# Shaping a minibinder against a bacterial toxin

The target is a bacterial toxin, or possibly one domain of it: MPNSYTNSKQAEKDINHITKRSMADFGEVQTDKYLEGLAEALIKISLAPKLGRRFIHGETQQTYLYYRYISHIIYYRERKNDIFIIRILHTKMLPKKHL

The starting design is a 93-residue minibinder: MSEAERLGAEGKKLVEVIFKEKGVEFETLTVEYKMLGGEDSDDDDPTFVVRFKLKKPLTEDDEELTQRVPHLTIELRKLADRLGVIVVIQLVQ

Computed backbone of the complex, before any changes:
């Protein structure tokens, strides 16, 4: 059964930050290409959520999943009818500080 | 009709153009204008919540549709940037 995904507002802000940084550093063509791959990764994990690795957030005791796309990690959790995209953070950012 | 309903209806017209341009057919599409805050946010942000169900479900075997939907989401974010709003994308099946 195909799965759906829902971006959180914070995840959309993360994408906007990635976009603005990449536009400044690399220009539109390379930025669009990076974002296409990121959007494809979102679709891929929505179709197969277990591609991500599990971890348990220490404060909330919730089970989260993460999936790496190049320089960023997509943090998400499974819900009844979709996956919920929590954050999309650079690989050097600590999940404890930003989740 | 409220101002939020008016803005949502106008937003929907713009979003529909992008769906047509990218060749992505939907079974349902809603666009709601909301002032949304985050759980930890002090400020509400003007937001279009774009929720859509594709006419054809996404599968791993449909490479063309799985390429078109990413392009669609990029154009939706470009539209939102031009309008000074945040877009929240909800793909439903």

The binder's third strand pairs with the target's N-terminal strand at Tyr5 and Asn7. Its second helix lies against a helical surface of the target, where nonpolar Ile15, Leu35, Ala39 and Ile43 mix with acidic Glu12, Glu36 and Glu40.

All structures and binding effects here are computed, and however reasonable they look, none has been measured. Each candidate is built from, and compared with, the best design so far, called the working design.

## The tail and the loop before the second helix

Q93N, at the binder's C-terminus, ranks better and becomes the working design. Gln93 rests against target Pro2 and Asn3, with a backbone hydrogen bond to Ser4. The shorter asparagine keeps all but the Pro2 contact, which does not explain the gain.

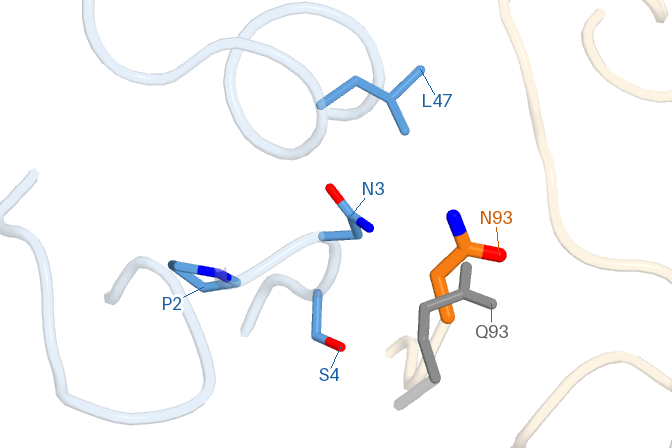
Q93N near target Pro2, Asn3 and Ser4, with the old side chain gray, the new one orange and target residues blue. In every panel, a dashed line is a polar contact in that particular model; the discussion ignores those that don't recur across predictions.

With E60W and H71R together, predicted affinity rises, and both are kept. In the binder's loop, Glu60 only grazes target Leu47, whereas the broad tryptophan ring lies against Lys44, Leu47 and Leu51. On the second helix, Arg71 turns histidine's hydrogen bond with target Glu36 into a salt bridge. Either the nonpolar burial or the charge pairing could be responsible.

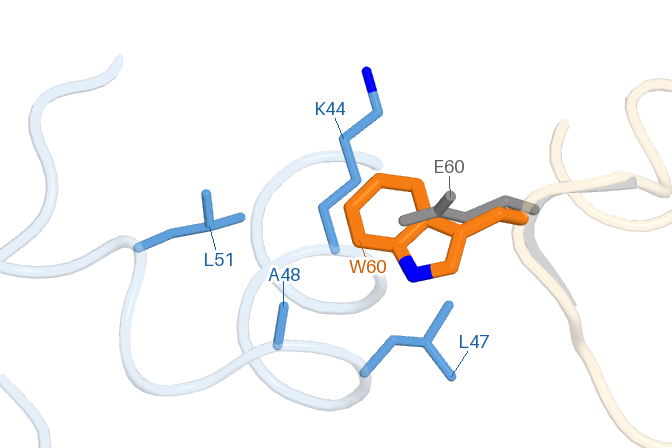
E60W beside target Lys44, Leu47, Ala48 and Leu51.

## Facing the target's acidic residues

The candidate carrying L58T, T66K and K78M ranks far worse and is dropped. In the working design, loop residue Leu58 touches target Ile43, while on the helix Thr66 meets target Glu40 and Lys78 forms salt bridges with target Glu28 and Asp32. Methionine cannot pair those charges, but the candidate cannot be placed reliably on the target, so the cause stays uncertain.

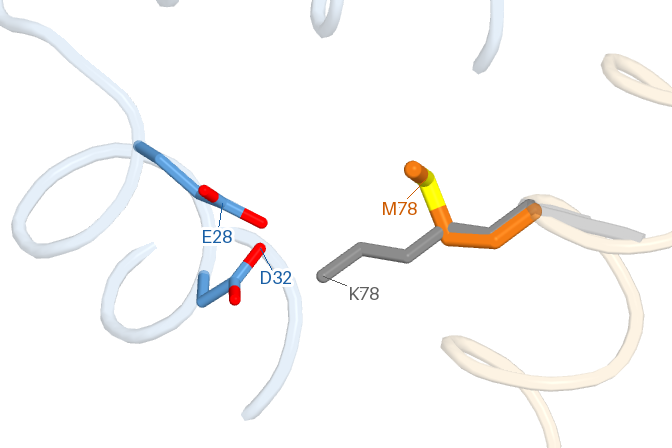
K78M near target Glu28 and Asp32, with the candidate overlaid on the earlier design's pose.

Combining G37Q with R71N is predicted to be damaging. Binder loop position 37 only brushes target Lys9 with either side chain. Asn71, short and neutral, gives up arginine's salt bridge and packing with target Glu36, making it the likelier culprit. The binder's Asn93 also loses a hydrogen bond to the backbone of target Asn3.

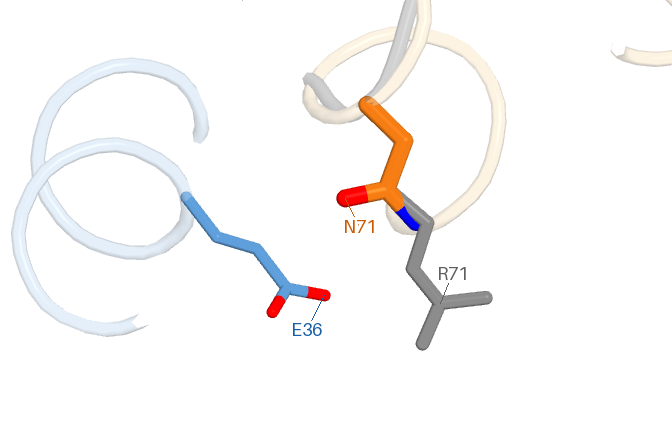
R71N beside target Glu36.

Predicted affinity falls with D45E and P70K. On the binder's second strand, Glu45 preserves aspartate's salt bridges to target Lys9 and Lys13. On the helix, Lys70 gains a salt bridge to target Glu40 but loses proline's packing against Glu40 and Ile43, and binder Arg71 stops resting on target Glu36. A new charge pair may not repay that lost fit.

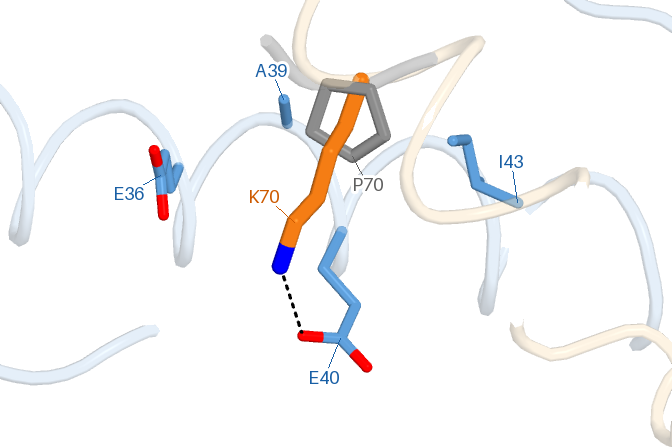
P70K among target Glu36, Ala39, Glu40 and Ile43.

I89N, in the third strand, is expected to reduce affinity. Its backbone hydrogen bonds to target Asn7 and Glu12 survive, the new amide also bonds to Glu12, and binder Arg77 gains a hydrogen bond to target Asn16. The added bonds do not account for the decline; perhaps removing water from a polar side chain here costs more than they return.

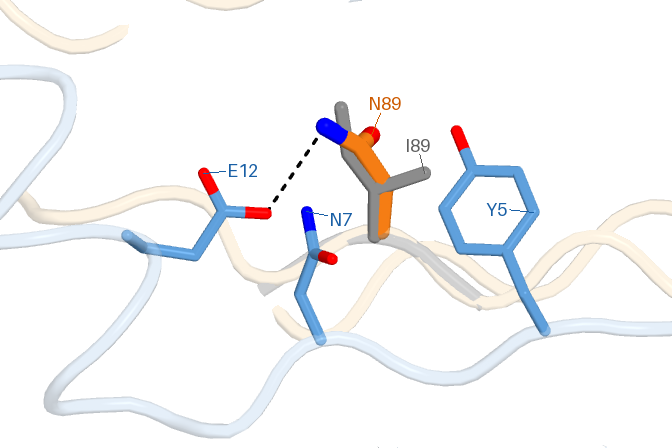
I89N near target Tyr5, Asn7 and Glu12.

## Along the second helix

P70V, D81R and N93Q together rank better, and all three enter the working design. Val70 keeps proline's contacts with target Glu36, Ala39 and Glu40, though not Ile43. Arg81 reaches target Thr19, where aspartate had no stable partner, and the restored Gln93 touches target Pro2 again.

Elsewhere, binder Glu63 gains a salt bridge to target Lys44 while nearing the like-charged Glu40. Binder Leu58 moves from target Ile43 to Leu47, which binder Trp60 leaves, and binder Arg71 loses its packing on target Glu36. No single substitution can take the credit.

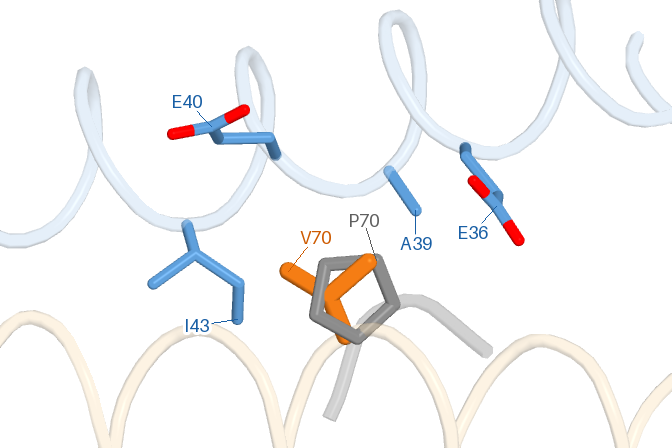
P70V among target Glu36, Ala39, Glu40 and Ile43.

With W60P, I74V and L91Q, predicted affinity falls sharply. Pro60 touches only target Leu47, where tryptophan covered Lys44, Ala48 and Leu51. On the helix, Val74 retains target Glu36 but loses Leu35 and Ala39. Gln91 abandons the strand pairing with target Tyr5 for contacts with Asn3 and Ser4. The whole binder shifts, plausibly because several nonpolar anchors weaken at once.

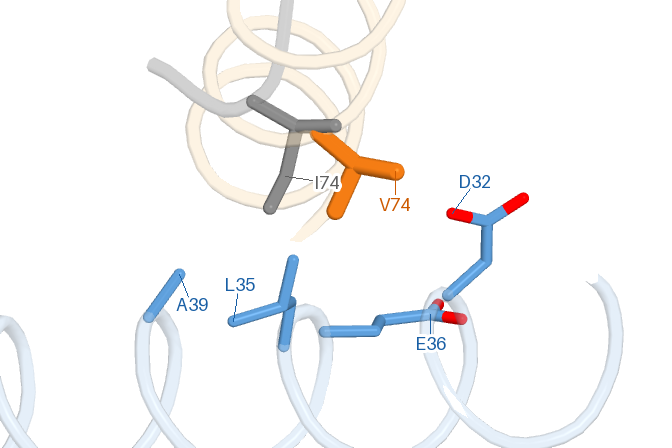
I74V near target Asp32, Leu35, Glu36 and Ala39.

R81Q is predicted to be tolerated, ranking about the same, so the working design keeps arginine. Glutamine loses the contact with target Thr19 and only skims Asn16, suggesting that neither that contact nor the positive charge is essential.

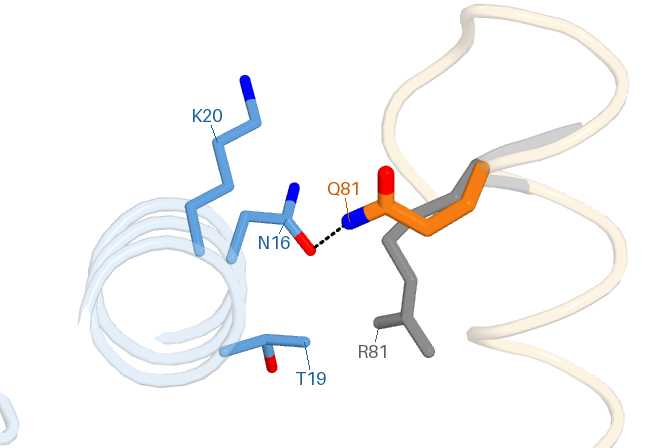
R81Q near target Asn16, Thr19 and Lys20.

R81A ranks worse. Alanine also loses target Thr19 and finds no lasting contact in its place. Since glutamine is tolerated, this helix position may prefer a long polar side chain, charged or not.

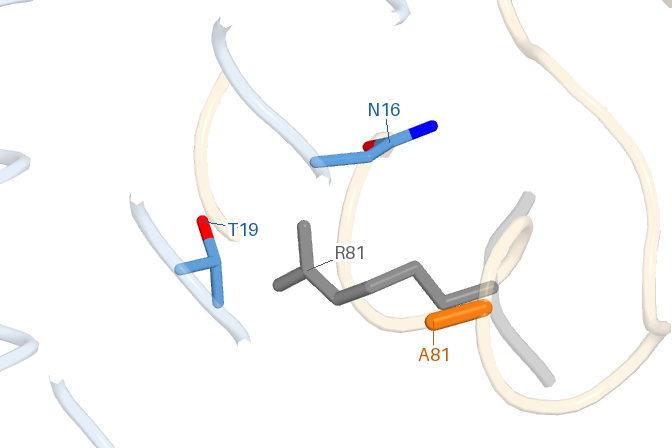
R81A near target Asn16 and Thr19.

## Loops, tail and the middle of the helix

D42V leaves predicted affinity essentially unchanged and is not carried forward. Neither aspartate nor valine holds a contact with the target from this binder loop, which probably explains why such different chemistry matters so little.

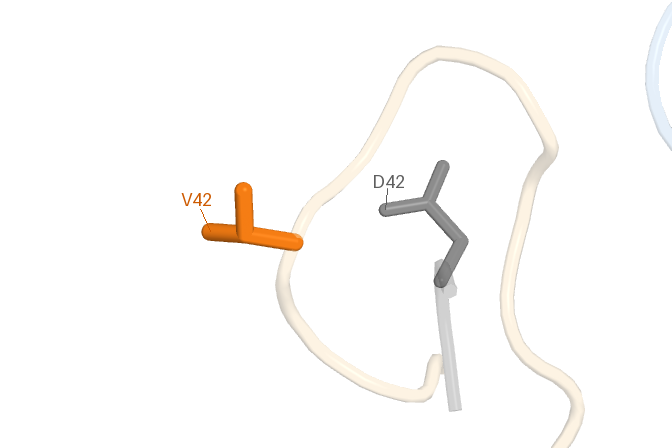
D42V, with the earlier binder overlaid on the new pose and no target residue close enough to draw.

Q93R is expected to reduce affinity. Arginine still leans on target Pro2, but the hydrogen bonds that Gln93 makes with target Asn3 and Ser4 disappear. Their loss may loosen the tail, despite new contacts from binder Leu58 and Trp60.

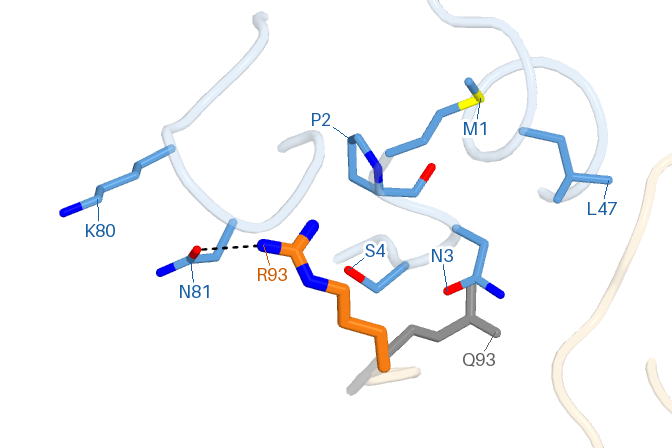
Q93R with nearby target residues, including Pro2, Asn3 and Ser4.

The pair I74V and R77A ranks far worse. Val74 still meets target Leu35 and Glu36 but falls short of Ala39. Ala77 loses both arginine's salt bridge to target Glu12 and its packing against Ile15, and the link between binder Glu63 and target Lys44 also breaks. Removing Arg77 is the larger chemical change, but both candidates containing Val74 fare very badly, so the blame cannot be divided.

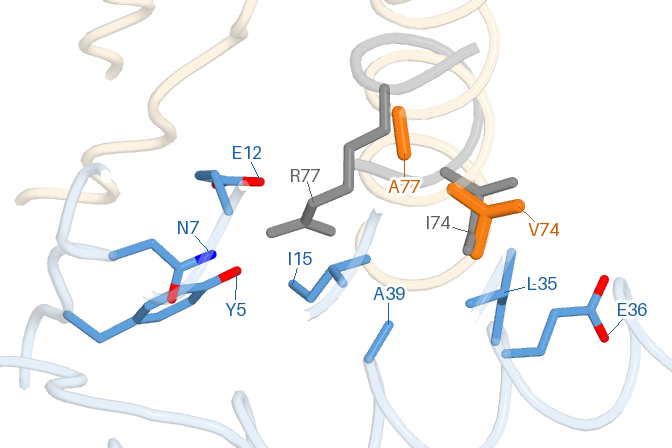
I74V and R77A with target residues including Glu12, Ile15, Leu35, Glu36 and Ala39.

When W60E is joined by Q93M, predicted affinity falls. Glu60 trades tryptophan's coverage of target Lys44, Ala48 and Leu51 for Leu47, and binder Glu63 again loses its salt bridge. Met93 touches target Asn3 and Leu47 and keeps the backbone bond to Ser4, but cannot donate glutamine's hydrogen bond to Asn3. Either substitution could contribute.

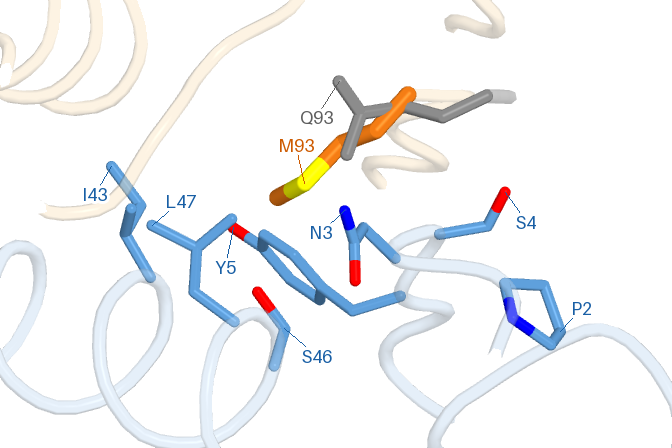
Q93M with target residues including Pro2, Asn3, Ser4 and Leu47.

## The paired strands

Q90L is predicted to be damaging. Glutamine and leucine both lie against target Thr6, so the contacts offer no clear reason. A polar side chain may simply be better suited to this spot on the strand.

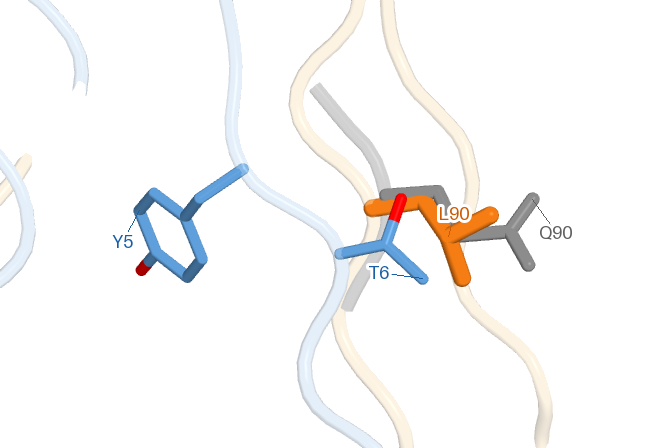
Q90L beside target Tyr5 and Thr6.

The L91F candidate ranks worse. Like leucine, phenylalanine pairs with the backbone of target Tyr5 and rests against that residue. Binder Ile89 gains contact with Tyr5, while binder Gln93 leaves target Pro2, hinting that the larger ring disturbs its neighbours.

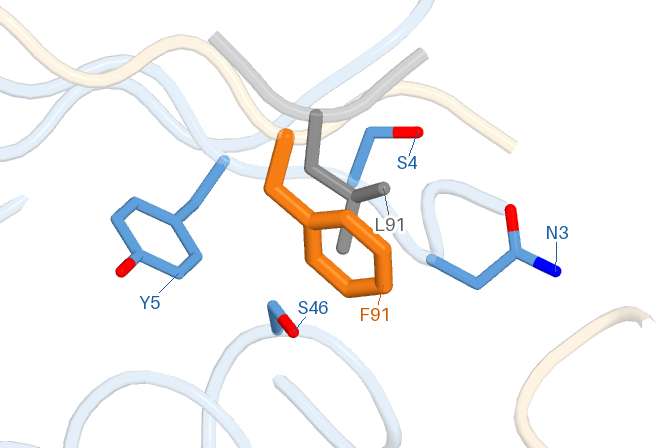
L91F near target Asn3, Ser4, Tyr5 and Ser46.

V88W is expected to reduce affinity greatly. Valine sits against target Lys9, whereas tryptophan lies on target Glu12 and hydrogen bonds to the backbone of Asn7. Next door, binder Ile89 loses its own backbone bond to that Asn7, suggesting that the bulky ring disrupts the strand pairing. Binder Leu58 and Glu63 also lose their partners, target Leu47 and Lys44.

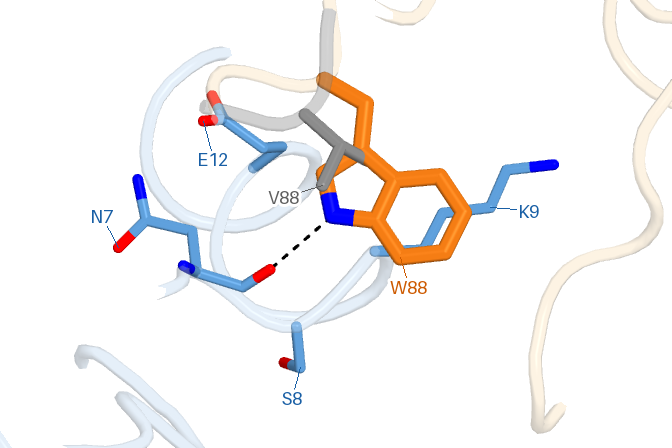
V88W near target Asn7, Ser8, Lys9 and Glu12.

## What this target wants from a binder

The best design overall carries E60W, P70V, H71R and D81R, with position 93 back at glutamine. It ranks far better than the start, and its interface is predicted with confidence.

Its sequence is: MSEAERLGAEGKKLVEVIFKEKGVEFETLTVEYKMLGGEDSDDDDPTFVVRFKLKKPLTWDDEELTQRVVRLTIELRKLARRLGVIVVIQLVQ

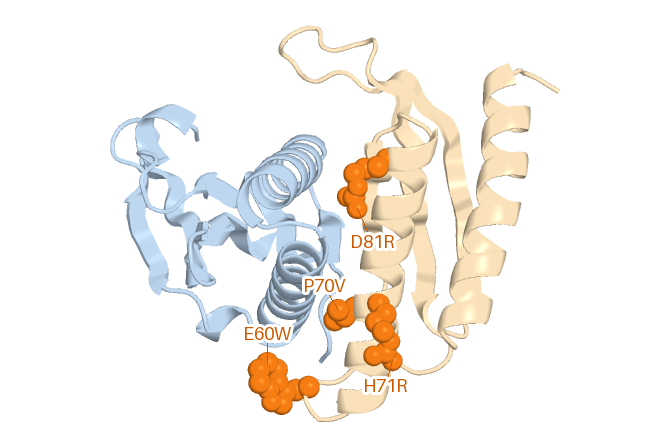
The final complex, with the target pale blue, the binder pale orange and side chains that differ from the start shown as orange spheres.

The predictions favor an intact pairing of binder Ile89 and Leu91 with target Asn7 and Tyr5. That binder strand does best with aliphatic side chains at 88, 89 and 91, glutamine at 90, and an amide just beyond it at 93. Nearby, an acidic residue at binder position 45 complements target Lys9 and Lys13.

On the helix, the favored design sets nonpolar Val70 and Ile74 around target Ala39, pairs Arg77 with target Glu12, and has a long polar side chain at 81. Binder Trp60 covers target Lys44, Ala48 and Leu51, with binder Glu63 pairing with that lysine. Arg71 stays in the binder, though without a steady contact in the final model. Support for positions 60, 70, 71, 74 and 77 comes only from combined substitutions.

The predictions argue against aromatic rings at binder positions 88 and 91, asparagine at 89, leucine at 90, alanine at 81, arginine at 93, and trimming 74 and 77 together. They also counsel caution about any new hydrogen bond or salt bridge that comes at the expense of packing or backbone pairing.